# Redesigning an antibody against a CPXCG cysteine-rich protein

The surface this antibody covers is a set of strands dotted with acidic and hydrophobic side chains, next to a cysteine-bearing loop. It belongs to a CPXCG motif-containing cysteine-rich protein from Chlorobiaceae.

Target sequence: MECMKTVMIQCPYCGALNEELIDCSIMPPEEYVEDCEVCCSPIVLTVQSVEGDEPVVSARRENE

Starting antibody Fv: VH: QVQLVQSGAEVKKPGASVKVSCKASGYTFTIYAIHWVRQAPGQRPEWMGWIRIGDGDTKYSQKFQDRVNLTRDTSASTVFMELINLRFEDTAIYYCIRMDPDGPWGQGTLVTVSS VL: EIVLTQSPLSLPVTLGQPASISCRSSQDLGPSVGPNRLNWFQQRPGQSPRRLIYKVLLRDSGVPDRFSGSGSGTDFTLRISRVEAEDIGVYYCMQKLRGRYTFGQGTRLEIK

Structure prediction before any mutation:
Amino acid sequence: MECMKTVMIQCPYCGALNEELIDCSIMPPEEYVEDCEVCCSPIVLTVQSVEGDEPVVSARRENE
Amino acid sequence: QVQLVQSGAEVKKPGASVKVSCKASGYTFTIYAIHWVRQAPGQRPEWMGWIRIGDGDTKYSQKFQDRVNLTRDTSASTVFMELINLRFEDTAIYYCIRMDPDGPWGQGTLVTVSS
Amino acid sequence: EIVLTQSPLSLPVTLGQPASISCRSSQDLGPSVGPNRLNWFQQRPGQSPRRLIYKVLLRDSGVPDRFSGSGSGTDFTLRISRVEAEDIGVYYCMQKLRGRYTFGQGTRLEIK
Repeated sequence: MECMKTVMIQCPYCGALNEELIDCSIMPPEEYVEDCEVCCSPIVLTVQSVEGDEPVVSARRENE
Repeated sequence: QVQLVQSGAEVKKPGASVKVSCKASGYTFTIYAIHWVRQAPGQRPEWMGWIRIGDGDTKYSQKFQDRVNLTRDTSASTVFMELINLRFEDTAIYYCIRMDPDGPWGQGTLVTVSS
Repeated sequence: EIVLTQSPLSLPVTLGQPASISCRSSQDLGPSVGPNRLNWFQQRPGQSPRRLIYKVLLRDSGVPDRFSGSGSGTDFTLRISRVEAEDIGVYYCMQKLRGRYTFGQGTRLEIK
């Protein structure tokens, strides 16, 4: 995979910015869980689309 | 300025328990989780668990889950790691760590288990 | 339980030459869309471990650019483009998956 993009996401629990590497060659939408690097809370990340190799990612709390 | 300062070295007998403290300063204590890792001489580091300071929730390594307990005192900005039913192989340096890209490690606490 | 297996366990190198260290995971370390959660640590003699690489690819602050990480899925590599004397020590891979952390058994880098 040669299409990896860094996306900054904000933890919905503590507000900390987290650096995420996204494989922009995937077929959106895709969802997965990543623990916040700061508070360890489970963040649900959704790669909603990839526009010109630029991923659009959202974050939510696990029980939303 | 961010520091994690641990309690001093301990010598224990097999079957005893140990409680190591880790006092945080220089940042907002309740935001960051604190991890515990130990390293026996000549061995790989072993992750023991973490505690989320804001609500006190914990996660433990399967190896240690029956013997380790992590707690915190938010008023004292301090995390505690208790390990029970100590064995000779528990002799190690125990570290508390604020895990982020540049997070500090505590200075380490040597726990020696000997008869 | 995830097991990380490093190879080689001992790596003698000549100064100025490249070095590569492998880490294989017993399970896929990443979701299909996210970054792999593989880190590399360096432990110099008598010191605590120091993180070099996180999320497979990213160098930590102050880490020389001669260190690089690569890999995906179950197979990961730490590469040193030109080994220097201060690179002597033990290198560990470490994974983070579902909030759990484990270390590989280590690779001892030595000068021939």

The structures and every change in binding come from computation, not from experiment. Numbering runs sequentially along each chain. Each step modifies the running best and is compared with it, and its substitutions carry forward only if it becomes the new running best.

## What do heavy-chain R52Y and light-chain K55H do?

The modelled interface deteriorates. In CDR-H2, tyrosine keeps the arginine's contact with target C39 but not with S41. In CDR-L2, histidine retains a hydrogen bond to the target's E19 backbone and meets L21, but gives up lysine's salt bridge to E37.

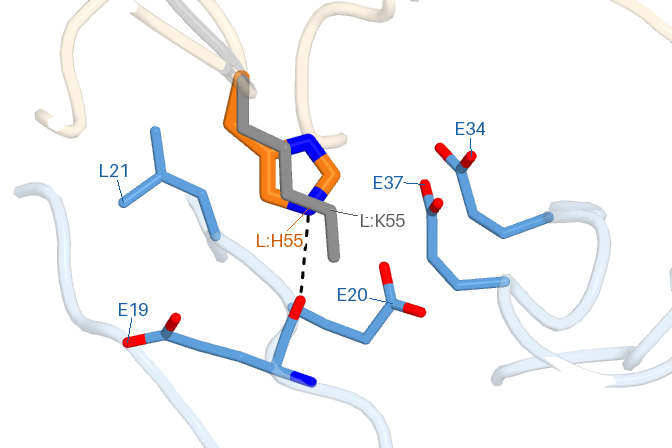
Light-chain K55H, with the old side chain in gray, the new one in orange and target E19, E20, L21, E34 and E37 in blue. Dashes in these pictures mark polar contacts in a single prediction; the description keeps to bonds found in a majority of the models.

## What about light-chain K55H alone?

Predicted binding is essentially unchanged. Histidine again trades the target E37 salt bridge for contact with L21. That points to heavy-chain R52Y as the likely liability in the previous step.

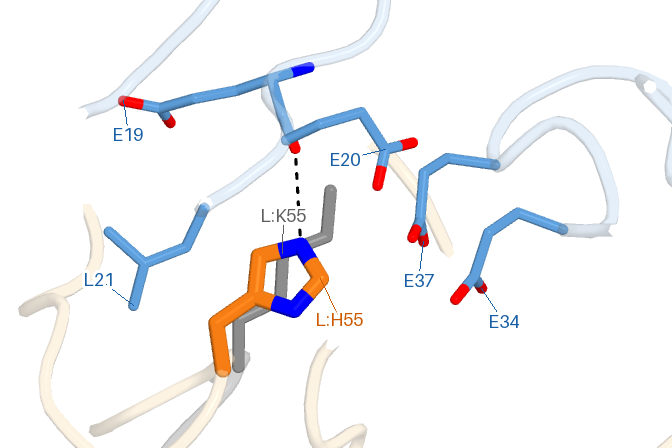
Light-chain K55H among target E19, E20, L21, E34 and E37.

## How does light-chain G34S/R98N fare?

The modelled interface improves, giving a new running best. In CDR-L1, glycine only grazed the target, whereas serine hydrogen-bonds to its E20 and L21 backbone and rests against its Y32. Light-chain N36 also bonds to E20. In CDR-L3, R98N gives up a faint contact with target D35. Serine's small hydroxyl is a plausible source of the gain, though it is not tested alone.

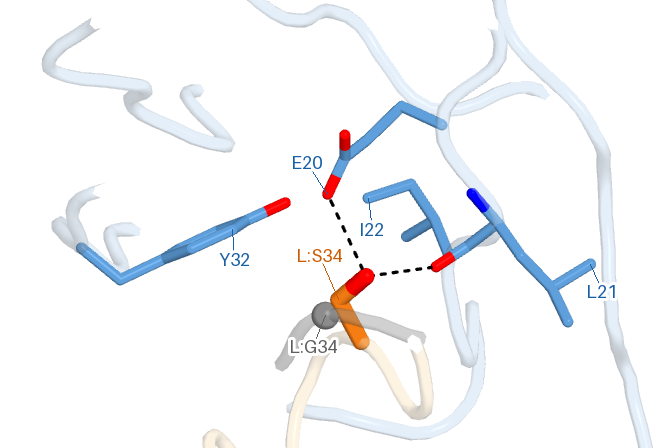
Light-chain G34S beside target E20, L21, I22 and Y32.

## What follows from heavy-chain I31V and light-chain G99R?

The predicted effect is negative. In CDR-H1, valine skims target V38 and C39 much as isoleucine did. In CDR-L3, arginine lies against target D35 and P42 but loses the glycine's backbone hydrogen bond to D35, perhaps a poor exchange.

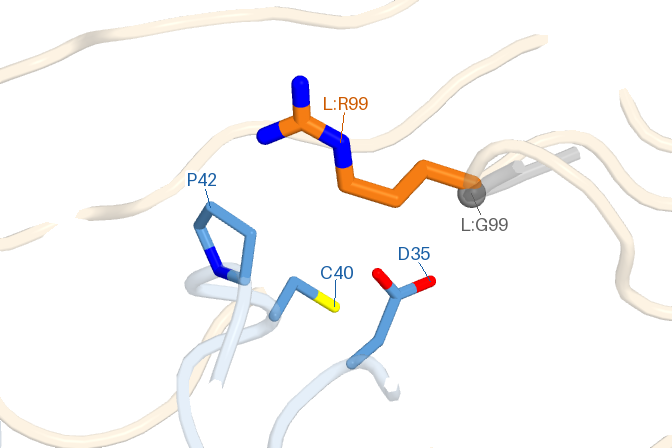
Light-chain G99R with target D35, C40 and P42.

## Where does light-chain L57M/L58E lead?

This design is expected to be a much weaker binder. The CDR-L2 leucines touched target L21 and, faintly, E19; neither replacement holds a contact. Light-chain S34 also loses its bond to target E20. A glutamate near this acidic strand may be repelled.

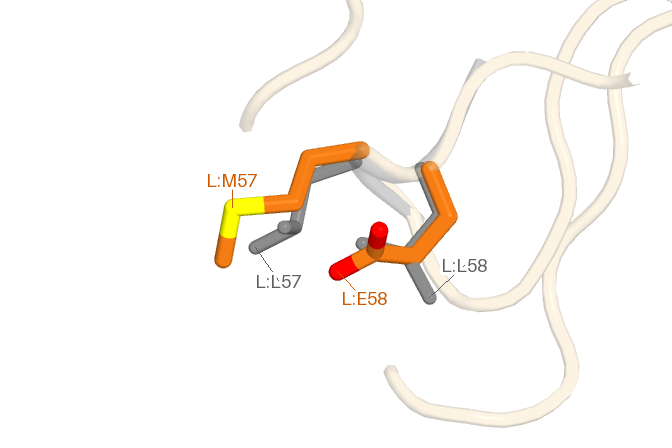
Light-chain L57M/L58E, with the old binder overlaid on the new pose and no target residue near enough to draw.

## What happens with heavy-chain Y32F and light-chain S34G?

Together they are predicted to destabilize the complex. Phenylalanine preserves the CDR-H1 contact with target V38, but returning to glycine removes serine's contacts with target E20, L21 and Y32. This fits a useful role for the serine.

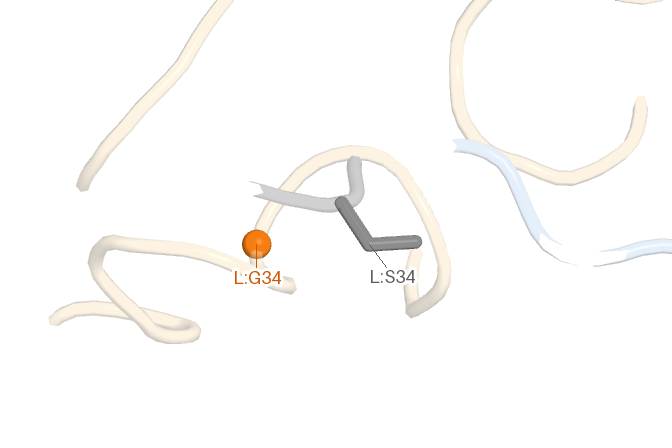
Light-chain S34G, with the old binder overlaid on the new pose and no target residue in range.

## How do heavy-chain I31N and light-chain Y54I play out?

The modelled interface deteriorates. Asparagine remains marginal beside target V38 and C39. Isoleucine cannot make the framework tyrosine's hydrogen bond to target E19, and light-chain S34 and N36 both let go of E20. A new salt bridge from light-chain K55 to E20 apparently does not compensate.

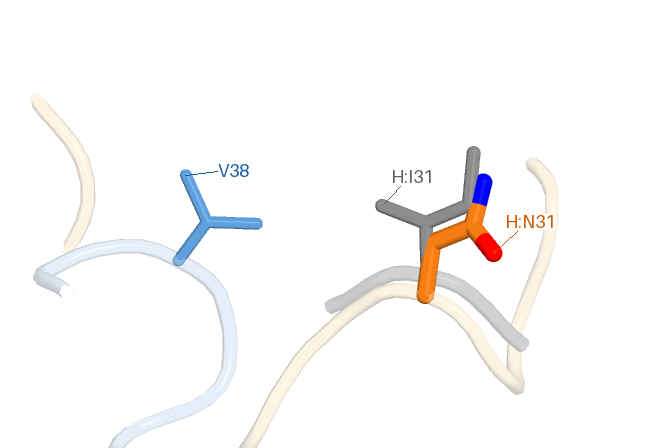
Heavy-chain I31N near target V38.

## What comes of heavy-chain D100F and light-chain P35R?

The predicted effect is neutral. In CDR-H3, phenylalanine replaces a negative charge near target E37 and leans on E37 and V38. In CDR-L1, arginine pairs with target D23 but loses proline's contact with L21, while light-chain S34 loses its L21 backbone bond. Gains and losses may cancel.

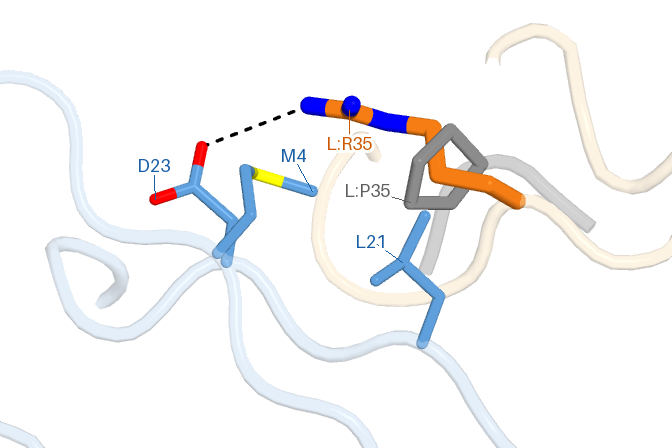
Light-chain P35R with target M4, L21 and D23.

## What does heavy-chain W50R do?

It is predicted to stabilize the complex and joins the running best. Arginine in CDR-H2 sits against target C40, as tryptophan did, and heavy-chain I31 gains contact with target C14. Positive charge may suit so acidic a target, but no new salt bridge appears to explain the result.

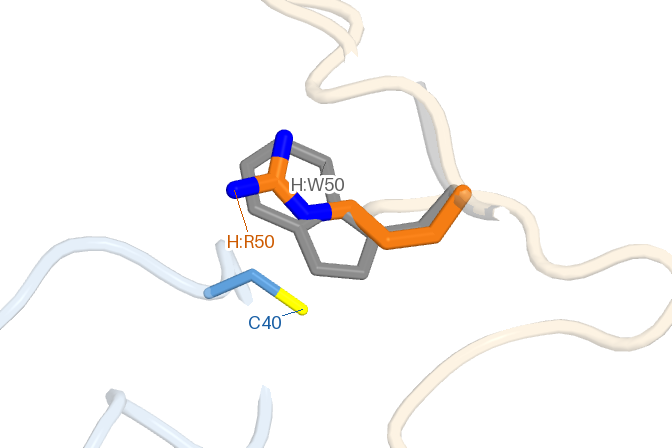
Heavy-chain W50R next to target C40.

## How do heavy-chain M99Q and light-chain Y54H fare?

The predicted effect is negative. In CDR-H3, methionine made no lasting contact, while glutamine bonds to the target's C36 backbone and touches E37 and V38. However, heavy-chain I31 and A33 lose target C14 and C39, respectively. Histidine also fails to keep the tyrosine's hydrogen bond to target E19.

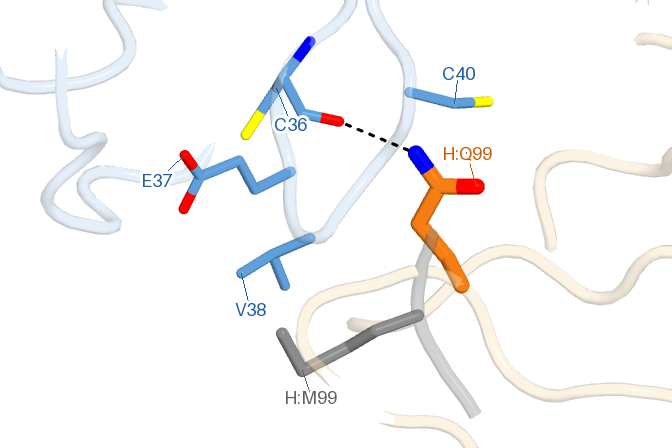
Heavy-chain M99Q among target C36, E37, V38 and C40.

## What follows from heavy-chain Y32L and light-chain K96R?

The modelled interface deteriorates sharply. In CDR-L3, lysine only brushed target E37, whereas arginine bridges to E34 and bonds to the D35 backbone. Leucine, though, loosens the tyrosine's hold on target V38. An aromatic ring may matter there, although either substitution could be responsible.

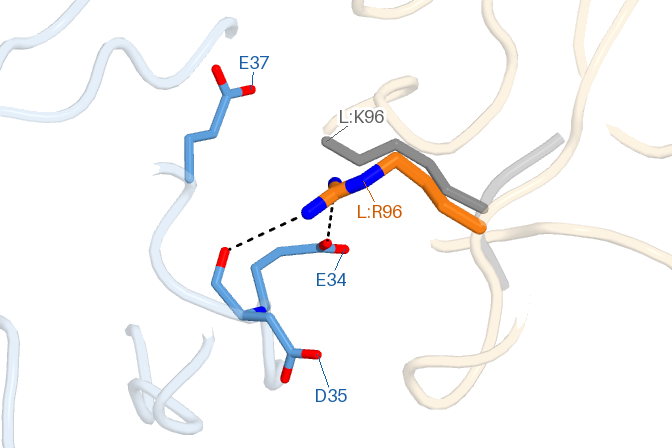
Light-chain K96R with target E34, D35 and E37.

## What happens with heavy-chain M99Q and light-chain R37I?

A far weaker binder is expected. Glutamine bonds to the target's C36 and E37 backbone, and again the heavy-chain I31 and A33 contacts with C14 and C39 vanish. In CDR-L1, isoleucine forfeits arginine's salt bridge to target E34 and hydrogen bond to the target's V33 backbone, plausibly a costly loss.

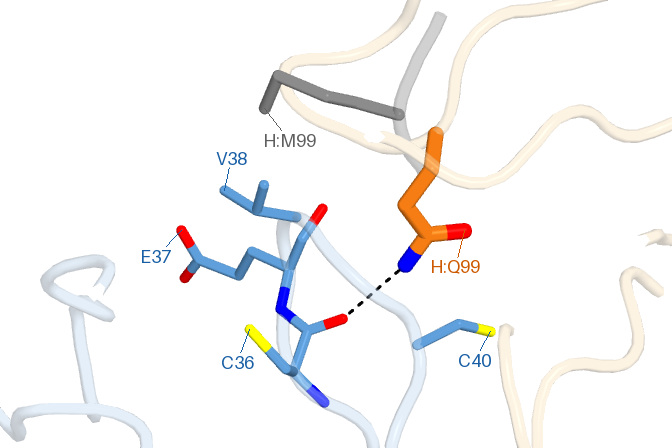
Heavy-chain M99Q beside target C36, E37, V38 and C40.

## What about light-chain G30S?

It is predicted to destabilize the complex. Neither residue at this CDR-L1 position engages the target, and the distant heavy-chain I31 loses target C14. The contacts offer little explanation; glycine may permit a loop shape that serine resists.

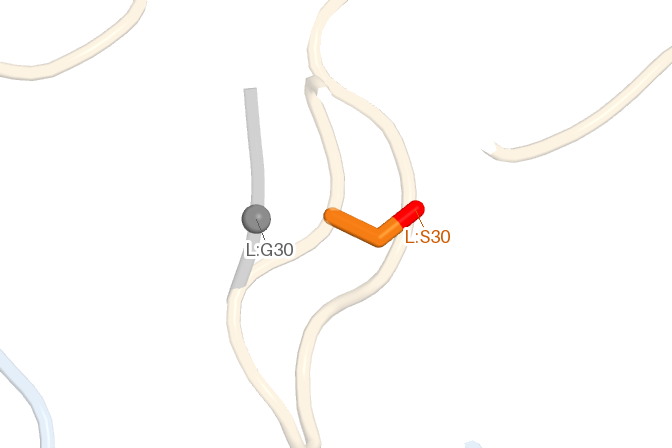
Light-chain G30S, with no target residue close enough to show.

## Where do heavy-chain M99Y and light-chain L58H lead?

The predicted effect is strongly negative. Tyrosine, like methionine, makes no lasting contact. Histidine only skims target T6, E19 and L21, where leucine skimmed E19. These contacts do not account for so large a drop.

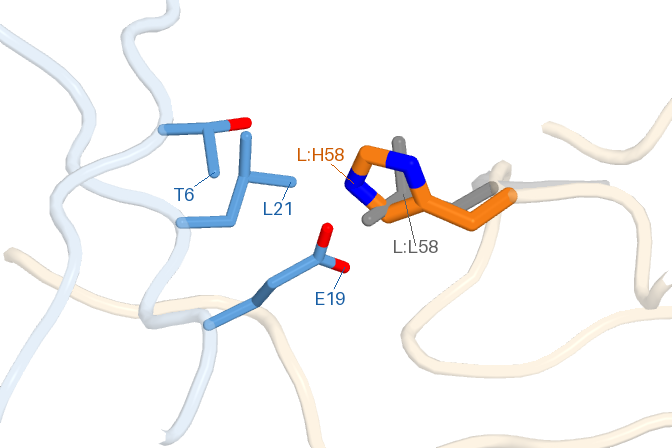
Light-chain L58H near target T6, E19 and L21.

## What comes of heavy-chain P101K and light-chain S32W?

The modelled interface improves, and both carry forward. In CDR-H3, lysine forms a salt bridge to target E19 where proline made no contact. In CDR-L1, serine hardly reached target D23, while the larger tryptophan lies against E30. Light-chain R51 also takes over from K55 in pairing with target E37. Added charge and added surface could both contribute.

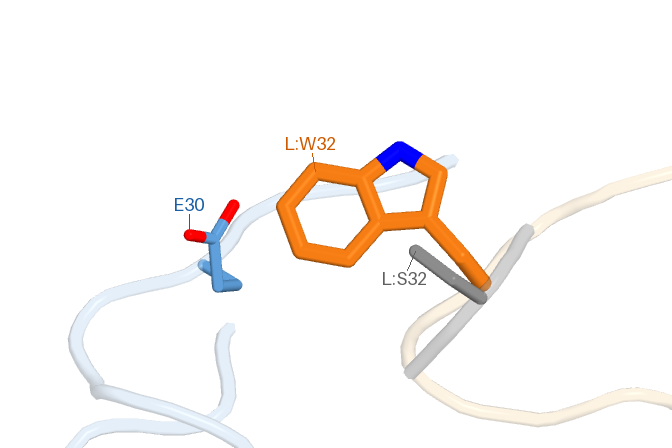
Light-chain S32W against target E30.

## How does light-chain V33F/N36H play out?

This CDR-L1 pair is expected to make a stronger binder and becomes the running best. Phenylalanine keeps valine's backbone hydrogen bond to target D23 and its contacts with I26, E30 and Y32. Histidine swaps asparagine's bond to target E20 for contact with Y32 and E34. Light-chain S34 gains a bond to target Y32, although light-chain R37 loses its E34 salt bridge. The rings may fill this surface more snugly.

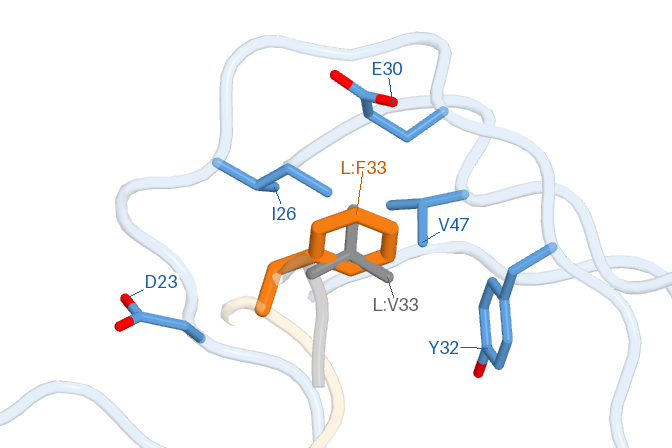
Light-chain V33F among target D23, I26, E30, Y32 and V47.

## What do heavy-chain R50K and light-chain S34E do?

They are predicted to destabilize the complex severely. Lysine keeps target C40 and adds a salt bridge to D35. Glutamate loses serine's hydrogen bonds to target L21 and Y32, and neighboring light-chain F33 loses its backbone bond to D23. A larger, negative side chain probably fits poorly among the target's acids.

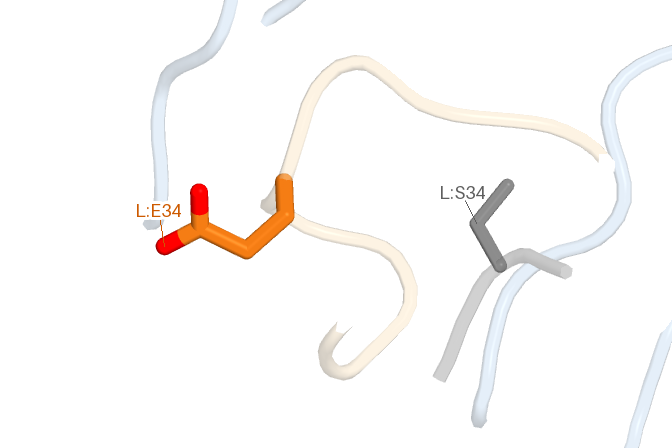
Light-chain S34E, with the old binder overlaid on the new pose and no target residue near enough to draw.

## What this target wants

The best design overall carries heavy-chain W50R/P101K and light-chain S32W/V33F/G34S/N36H/R98N. It is predicted to bind far more strongly than the starting antibody, with a confidently modelled interface.

Final sequence: VH: QVQLVQSGAEVKKPGASVKVSCKASGYTFTIYAIHWVRQAPGQRPEWMGRIRIGDGDTKYSQKFQDRVNLTRDTSASTVFMELINLRFEDTAIYYCIRMDKDGPWGQGTLVTVSS VL: EIVLTQSPLSLPVTLGQPASISCRSSQDLGPWFSPHRLNWFQQRPGQSPRRLIYKVLLRDSGVPDRFSGSGSGTDFTLRISRVEAEDIGVYYCMQKLNGRYTFGQGTRLEIK

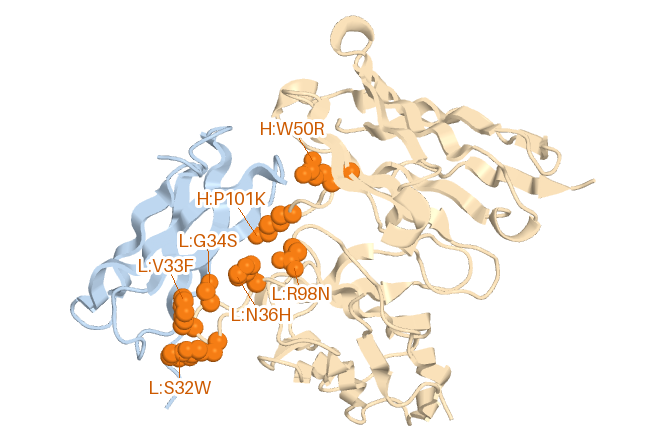
The final complex, with the target in pale blue, the binder in pale orange and changed side chains as orange spheres.

Along the target's strands, the predictions favor a close-fitting CDR-L1: rings at light-chain 32, 33 and 36, and a small hydrogen-bonding serine at 34, covering target L21, D23, I26, E30 and Y32. They also favor keeping light-chain R37 at the target's V33 backbone, Y54 bonded to E19, and L57 and L58 against L21.

Around target V38 to S41, they favor an aromatic heavy-chain 32, the backbone hydrogen bond from heavy-chain A33, and arginines at heavy-chain 50 and 52. Light-chain R51, K55 and K96 meet the target's glutamates, though histidine is tolerated at 55. The heavy-chain K101 salt bridge does not persist in the final model.

The predictions disfavor glutamate at light-chain 34 or 58, replacing glycine at light-chain 30 or 99, and changing heavy-chain M99. Most of these preferences rest on paired substitutions, so individual credit is tentative. Several designs gain a salt bridge and still fare worse, which suggests that added charge pairs are not worth disturbing the backbone hydrogen bonds and close fit already in place.